Interviewer: A helical glutamine, surrounded by the antibody's heavy-chain loops, marks this site on a bacterial YCII-related domain-containing protein. The target sequence is: MPKYIAIGYGDQAGYDRTPQNIREAAHHHDASLKQRGVMMGIAETPIQVRNPNGSGVLTQTGPYLSSDLPIAGFSIMEAKDINEAIEFASKSPCAVAHGVIEIWPLKEQ

The starting antibody Fv is: VH: EVKLVESGGGLVQPGGSLSLSCAASGFVFSEYRMTWVRQPPGKALEWLALIESKYKGETTEYSASVKGRFTISRDNSQSILYLQMNALRAEDSATYYCTRDYIYRSFLAYWGQGTTLTVSS VL: DIQMTQSPASLSVSVGETVTITCRATKNVLGNLAWYQQKQGRSPQLLVYAANKLADGVPSRFSGSGSGTQFSLRINSLQSEDFGNYYCQHYFNPPATFGGGTKLEIK

A model of the two together, with the target as the first chain:
């Protein structure tokens, strides 16, 4: 079954202005996915890593791509196609709480 | 708007027990991880325990200094966080703070005013 | 468990000076570091998160830096309301331990 990387972006302000019943439904959706074995977690502050020519490791705190919203969480989900993956993502906390879900199809090796 | 009010501190003899509570308001309590932190008089802050949100299964973590003696719990219907403290020792004397995380992060965004526990003979 | 070593333990300075407080972790915590200010008799308040992000309402004279195991809090043009205690904390994984604190006193 095809796999998808979902990256959530969100903040407290967007969450707070989202109606409680909508937030609750999104949390139940995430809980049901986790019970089905979907890998998910909170994404803490990322580190950029560079090591050009293998000659020395350089790091920089923070995401490589800029965004108005910080990374909030991630999941790795299976869906029959991109339309189903979009449907699953559309019910997540970040999607409904004035945030963003970014879906990346995972190419199988 | 977020408000956390600790209570239940007092004077207890060594080996005794005490339960602390933290009344939460201004937010939907069940949606947030909650943490207890303490501060002995004149000393540094010490992280003690957390309990996850309702939707993350209310799982708990403890510092080694209190594991097995302290129990963190929550009553989501009343919006109250608890800390049951057993086998109290003199080094448990401190001000105890109730804290709430930011929604998508693990740092302590909101703090109560604290309640003070003294353990002495 | 990850231990946090904070220095100096105390610092006596005048209003208008620039100060730097450092914090070292025994393991790599990436950018998962927060700074708190605690004035005497008060609860701690968040100043910095993610090593270098200012909390809402915190003046721009505060700045955080560092990553991995070495972190700093800098206060430019110190004001009278900045005196008190400062704590770093990692939040990489439980237990989310604090540094020993820095007492910032008026000279």
């Amino acid at each position: 079954m095809p796999k998808y990387i979902a990256i959530g972006y969100g903040d407290q302000a967007g969450y707070d202005r989202t109606p409680q019943n909508i937030r609750e439904a999104a949390h139940h959706h995430d809980a049901s996915l986790k019970q089905r074995g979907v890998m998910m977690g909170i994404a803490e502050t990322p580190i950029q890593v560079r090591n050009p020519n293998g000659s020395g490791v350089l790091t920089q705190t923070g995401p490589y791509l800029s965004s108005d919203l910080p990374i909030a969480g991630f999941s790795i989900m299976e869906a029959k196609d991109i339309n189903e993956a979009i449907e699953f993502a559309s019910k997540s906390p970040c999607a409904v709480a004035h945030g963003v879900i970014e879906i990346w199809p995972l190419k199988e090796q | 708007e977020v408000k956390l009010v600790e209570s239940g501190g007092g004077l207890v003899q060594p080996g005794g027990s005490l339960s602390l509570s933290c009344a939460a308001s201004g937010f939907v309590f069940s949606e947030y991880r909650m943490t207890w932190v303490r501060q002995p008089p004149g000393k540094a802050l010490e992280w003690l325990a957390l309990i996850e949100s309702k939707y993350k299964g209310e799982t708990t973590e403890y510092s080694a200094s209190v594991k097995g003696r302290f129990t963190i719990s929550r009553d989501n219907s009343q919006s109250i966080l608890y800390l049951q403290m057993n086998a109290l020792r003199a080094e448990d004397s401190a001000t105890y703070y109730c804290t709430r995380d930011y929604i998508y992060r693990s740092f302590l965004a909101y703090w109560g005013q604290g309640t003070t526990l003294t353990v002495s003979s | 468990d990850i231990q946090m070593t904070q220095s100096p333990a105390s610092l006596s300075v005048s209003v208008g000076e620039t100060v730097t407080i450092t914090c070292r972790a025994t393991k790599n915590v990436l950018g998962n570091l927060a700074w708190y200010q605690q004035k005497q008799g008060r609860s701690p308040q968040l100043l910095v998160y993610a090593a270098n992000k200012l909390a809402d309402g915190v003046p721009s004279r505060f700045s955080g830096s560092g990553s991995g195991t070495q972190f700093s809090l800098r206060i430019n043009s110190l004001q009278s309301e900045d005196f008190g205690n400062y704590y770093c904390q990692h939040y990489f994984n439980p237990p989310a331990t604090f540094g020993g604190g820095t007492k910032l006193e008026i000279k």

Designer: Every structure and binding outcome here is computed, not measured. Numbering is sequential along each chain. HC and LC mark the antibody's heavy and light chains, and unmarked residues belong to the target.

Interviewer: HC Tyr55 rests against His27 and His28. What does HC Y55K do?

Designer: Predicted affinity falls sharply, and no reliable pose emerges. Tyrosine's flat ring probably suits the histidines better than a flexible, positively charged lysine.

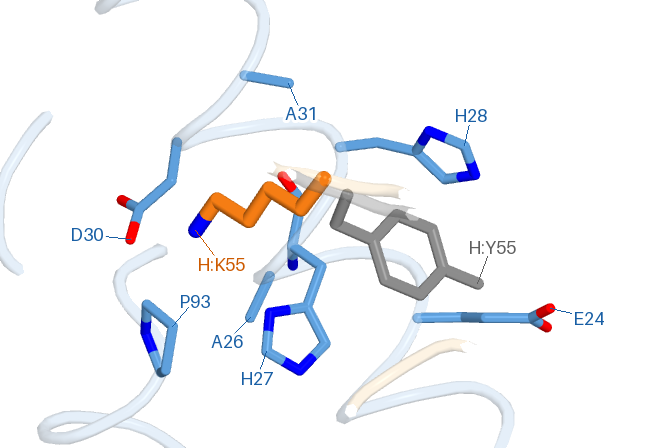
HC Y55K is overlaid on the earlier pose near His27 and His28, with the old side chain gray, the new one orange and target residues blue. Only one of the repeated predictions is pictured each time, with dashes for its possible hydrogen bonds; some don't hold up in repeat predictions, and the text doesn't count them.

Interviewer: HC Ile103 contacts Gln12 and Tyr15, and its backbone hydrogen-bonds to Gln12. What about HC I103M?

Designer: It brings a steep fall in predicted affinity and leaves the binding mode uncertain. Methionine is also hydrophobic, but its longer, unbranched chain may fit poorly here.

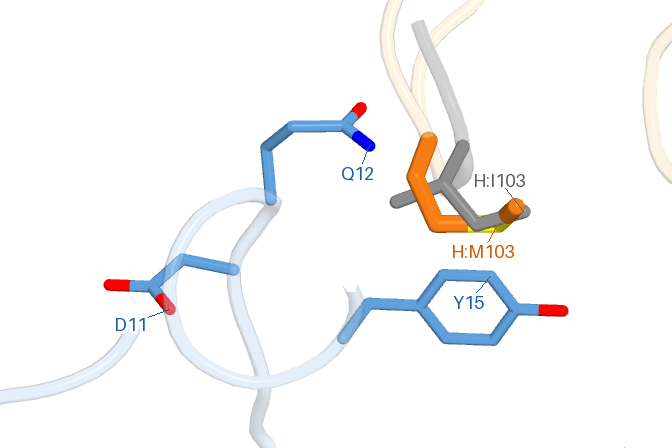
HC I103M is shown beside Asp11, Gln12 and Tyr15.

Interviewer: Suppose HC R100L comes with LC L30R and G31Y.

Designer: HC Arg100 hydrogen-bonds to Gln12, LC Leu30 leans on Ile47, and LC Gly31 grazes Thr45, Ile47 and Thr61. Predicted affinity falls a long way, with no dependable pose. A lost hydrogen bond or crowding at the LC loop could be responsible.

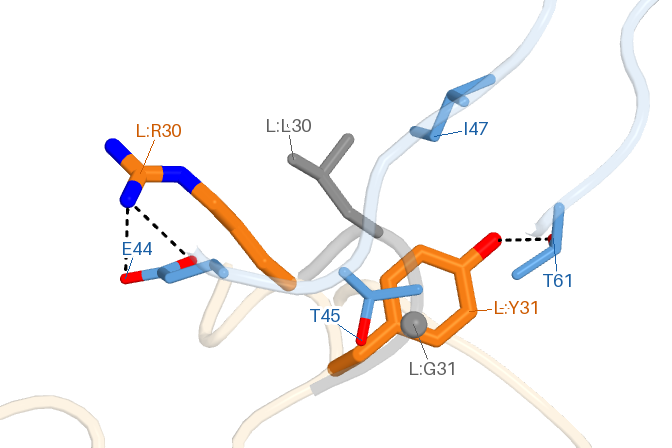
LC G31Y and L30R appear near Thr45, Ile47 and Thr61.

Interviewer: Back at HC Ile103, against Gln12 and Tyr15, how does I103V fare?

Designer: Predicted affinity holds about level, so the starting design remains the current lead. Valine keeps the same contacts. Like isoleucine and unlike methionine, it branches next to the backbone, which may be the shape this spot prefers.

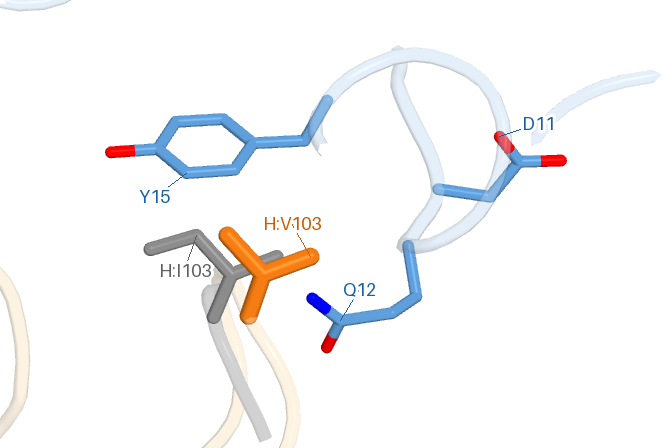
HC I103V is drawn with Asp11, Gln12 and Tyr15.

Interviewer: What happens with HC V28T and Y104W plus LC L30I?

Designer: HC Val28 touches Gln20, HC Tyr104 sits among Gly10, Asp11, Ala72 and Cys94, and LC Leu30 meets Ile47. Predicted affinity rises, making this the current lead.

The tryptophan keeps the tyrosine's contacts and reaches Tyr15 and Pro93. The threonine adds hydrogen bonds to Gln20 and Arg23, the isoleucine stays on Ile47, and HC Ser106 gains a backbone hydrogen bond to Glu44. A fuller pocket and new polar contacts plausibly help, though no mutation earns the credit alone.

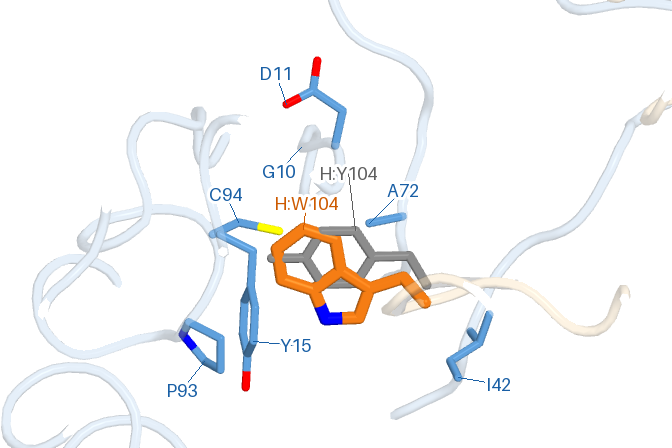
HC Y104W is shown among Gly10, Asp11, Tyr15, Ala72, Pro93 and Cys94.

Interviewer: And HC I103S, W104F and R105A together?

Designer: HC Ile103 lies on Gln12 and Tyr15, and HC Trp104 occupies that pocket. HC Arg105 hydrogen-bonds to the backbones of Ala43 and Ile71 and forms a salt bridge with Glu44. Predicted affinity falls heavily, without a trustworthy pose. Shrinking these neighbours together probably removes much of the interface's core.

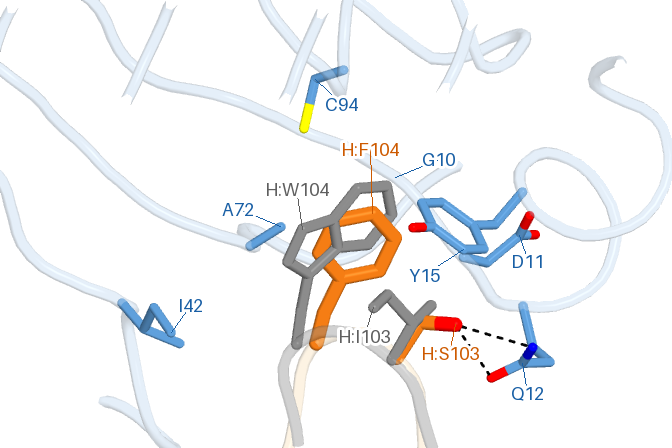
HC W104F and I103S appear with Gln12, Tyr15, Ala72 and Cys94.

Interviewer: How about HC K56D with LC N32D and A96G?

Designer: HC Lys56 only brushes Ile42, LC Asn32 hydrogen-bonds to the Thr45 backbone, and LC Ala96 has no lasting target contact. Here predicted affinity rises, and all three mutations carry forward.

HC Asp56 forms a salt bridge with Lys34, which also bonds to the HC Tyr55 backbone. Thr45 gains hydrogen bonds from LC Asp32 and the LC Gly31 backbone, plus contact with LC Ile30. These gains seem to outweigh placing LC Asp32 near the similarly charged Glu44.

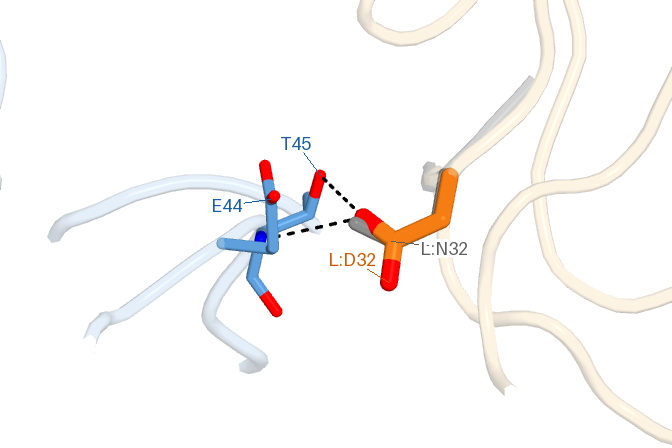
LC N32D is shown beside Glu44 and Thr45.

Interviewer: LC Ala55 makes no persistent contact with the target. What does LC A55K change?

Designer: Predicted affinity is essentially unchanged, and the current lead stays. The lysine finds no steady partner either, which likely explains it.

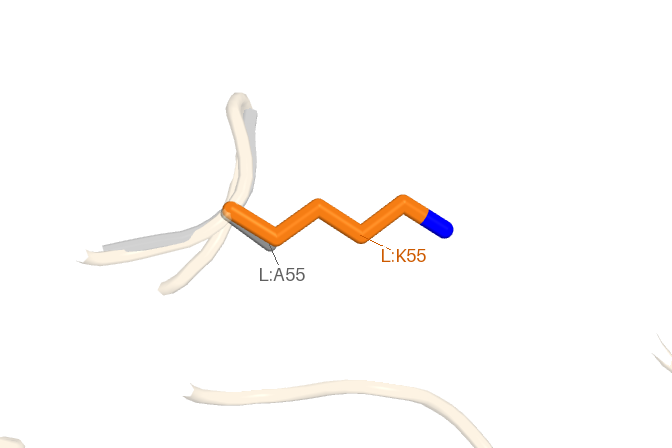
LC A55K is shown with no target residue close enough to draw.

Interviewer: Take HC Y32F and W104N with LC G31R.

Designer: HC Tyr32 hydrogen-bonds to Gln12, HC Trp104 fills its pocket, now touching Ile42 too, and the LC Gly31 backbone bonds to Thr45. The fall in predicted affinity is large, and the pose is unresolved. Losing the hydroxyl, emptying the pocket or crowding the LC loop could each contribute.

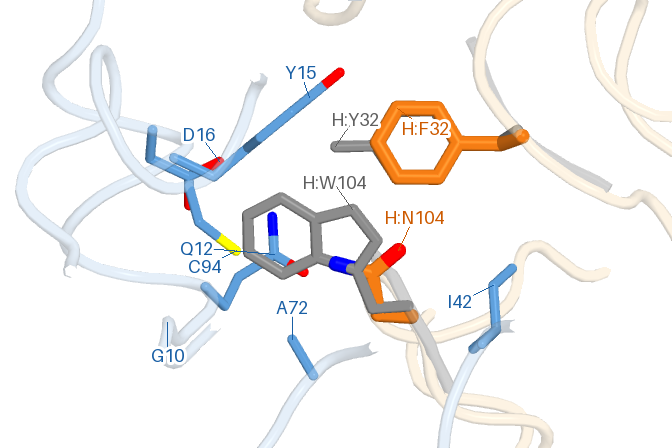
HC W104N and Y32F appear near Gln12, Tyr15, Ile42 and Ala72.

Interviewer: What comes of HC Y32N and Y55F with LC I30L?

Designer: HC Tyr32 bonds to Gln12, HC Tyr55 meets His27, His28 and Lys34, and LC Ile30 covers Thr45 and Ile47. Predicted affinity falls far below the current lead's. With no credible pose to inspect, losing the tyrosines' interactions is only a possible cause.

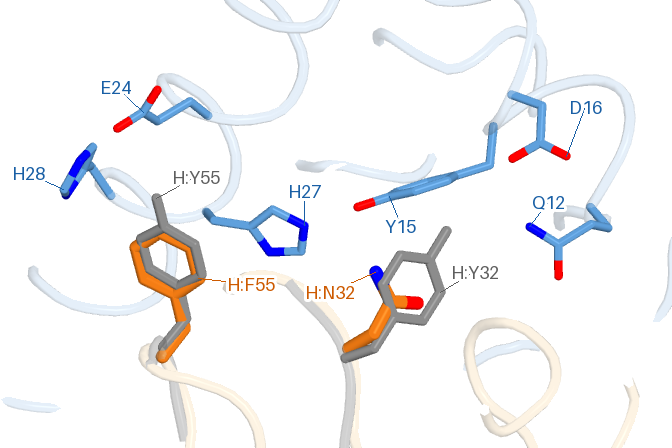
HC Y55F and Y32N are drawn with Gln12, Tyr15, His27 and His28.

Interviewer: And HC Y102F and I103V alongside LC Y91D?

Designer: HC Tyr102 skims Gln12, HC Ile103 contacts Gln12 and Tyr15, and LC Tyr91 lies against Glu44. Predicted affinity falls. Both HC replacements keep their contacts, but LC Asp91 puts negative charge beside Glu44, and HC Arg105 loses its salt bridge and its bonds to the target backbone. Since the valine alone is neutral, charge repulsion is a reasonable suspect.

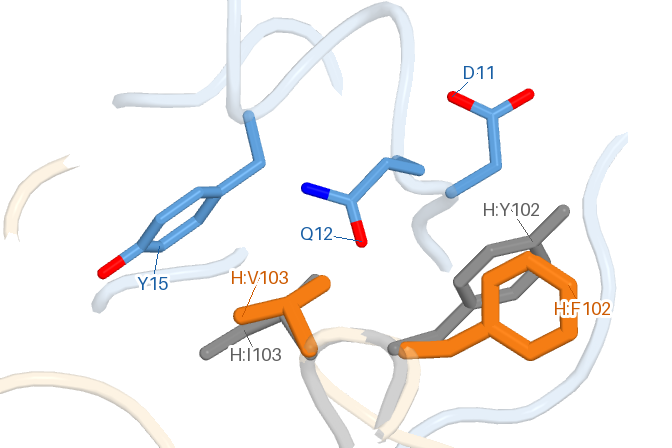
HC I103V and Y102F are shown by Asp11, Gln12 and Tyr15.

Interviewer: HC Asp101 has no regular partner on the target. What follows from HC D101T?

Designer: Predicted affinity rises, and this design becomes the current lead. The threonine has no regular partner either, so contacts don't explain the gain. An effect on loop shape or charge is conceivable.

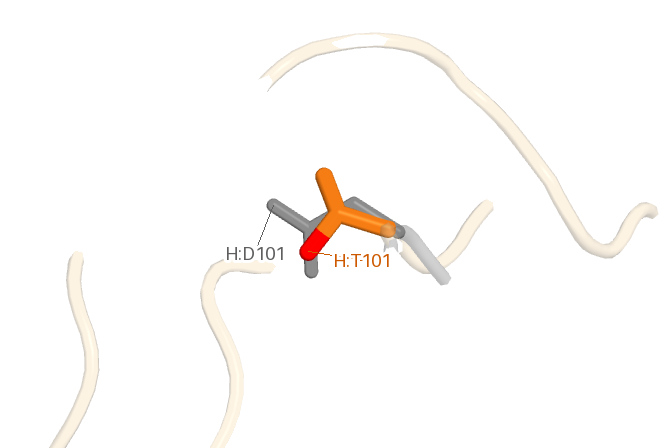
HC D101T appears with no target residue within drawing range.

Interviewer: What about LC I30A, G31A and D32G?

Designer: LC Ile30 contacts Thr45 and Ile47, LC Gly31 and LC Asp32 bond to Thr45, and the aspartate also touches Glu44. The result is a fall in predicted affinity. LC Ala31 rests on Thr45, but LC Ala30 hardly reaches Ile47 and the loop's hydrogen bonds disappear. Glu44 also loses its salt bridge and its bond to the HC Ser106 backbone, suggesting that this loop steadies neighbouring contacts.

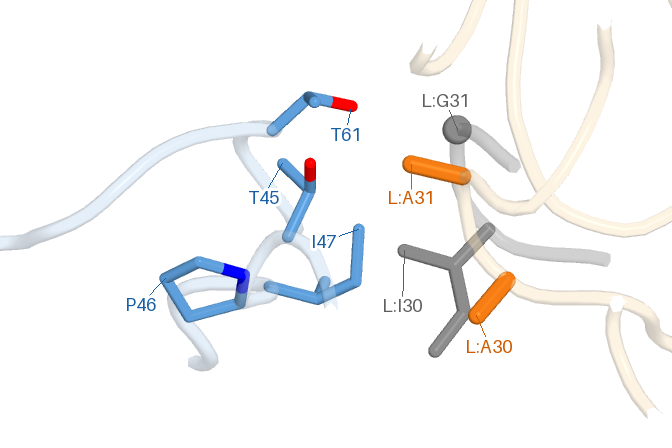
LC I30A and G31A are drawn near Thr45, Pro46, Ile47 and Thr61.

Interviewer: How do HC W104Y and S106N do with LC Y91L?

Designer: HC Trp104 sits in the pocket, while HC Ser106 and LC Tyr91 engage Glu44. Predicted affinity falls steeply. HC Tyr104 misses Tyr15, Ile42 and Pro93. Glu44 keeps a hydrogen bond to HC Asn106 but loses the backbone bond, the aromatic neighbour and the salt bridge. Both patches probably contribute.

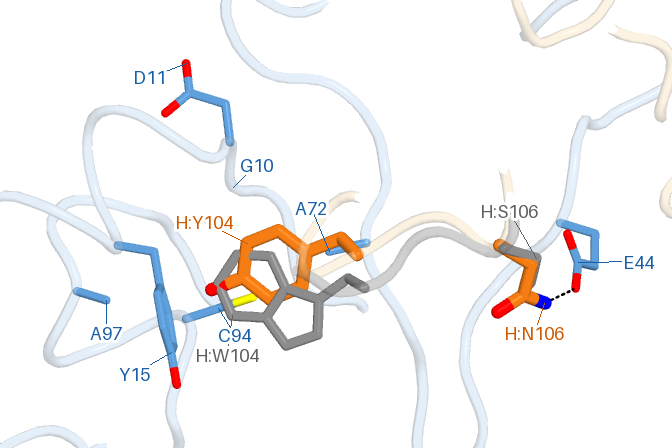
HC W104Y and S106N appear with Tyr15, Glu44, Ala72 and Cys94.

Interviewer: Consider HC T28E, Y55W and W104I.

Designer: HC Thr28 meets Gln20 and Arg23, HC Tyr55 the histidines and Lys34, and HC Trp104 the pocket. Predicted affinity falls by a wide margin. The glutamate bonds to Gln20 and HC Trp55 extends to Glu24, but HC Ile104 touches only Ile42 and Ala72, and the salt bridges to Lys34 and Glu44 vanish. An underfilled pocket may be part of the cause.

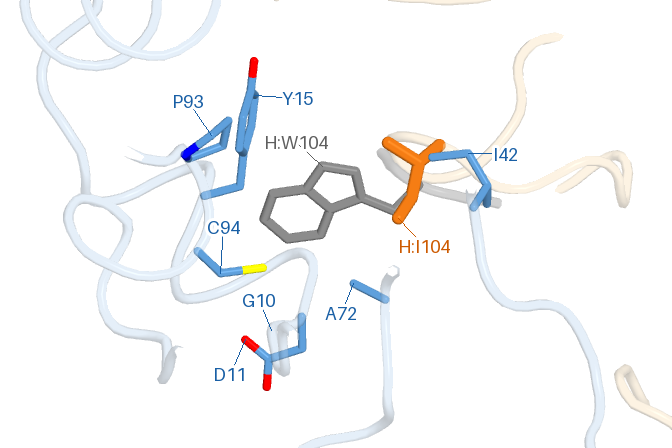
HC W104I is shown among Gly10, Tyr15, Ile42, Ala72, Pro93 and Cys94.

Interviewer: Which design comes out best overall?

Designer: The one carrying HC V28T, K56D, D101T and Y104W with LC L30I, N32D and A96G. Its predicted affinity is far above the starting design's, and its interface is modelled with confidence. Its sequence is: VH: EVKLVESGGGLVQPGGSLSLSCAASGFTFSEYRMTWVRQPPGKALEWLALIESKYDGETTEYSASVKGRFTISRDNSQSILYLQMNALRAEDSATYYCTRTYIWRSFLAYWGQGTTLTVSS VL: DIQMTQSPASLSVSVGETVTITCRATKNVIGDLAWYQQKQGRSPQLLVYAANKLADGVPSRFSGSGSGTQFSLRINSLQSEDFGNYYCQHYFNPPGTFGGGTKLEIK

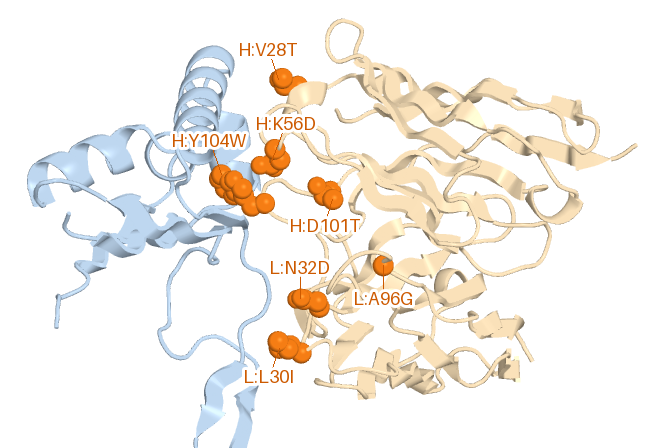
The whole final complex shows the target in pale blue and the binder in pale orange, with side chains that differ from the start as orange spheres.

Interviewer: So what does this target want from a binder?

Designer: The predictions favor tryptophan at HC 104 for the pocket, isoleucine or valine at HC 103 against Gln12 and Tyr15, and tyrosines at HC 32 and HC 55 for Gln12 and the histidines. Around Glu44, they favor HC Arg105, HC Ser106 and LC Tyr91. Threonine is preferred over aspartate at HC 101.

With support only from combined mutations, they also favor a small hydrogen-bonding residue at HC 28, an acid at HC 56 facing Lys34, and an LC loop that covers Ile47 and bonds to Thr45. They argue against lysine at HC 55 and methionine at HC 103 and, less directly, against a smaller residue at HC 104, bulk at LC 31 or an acid at LC 91.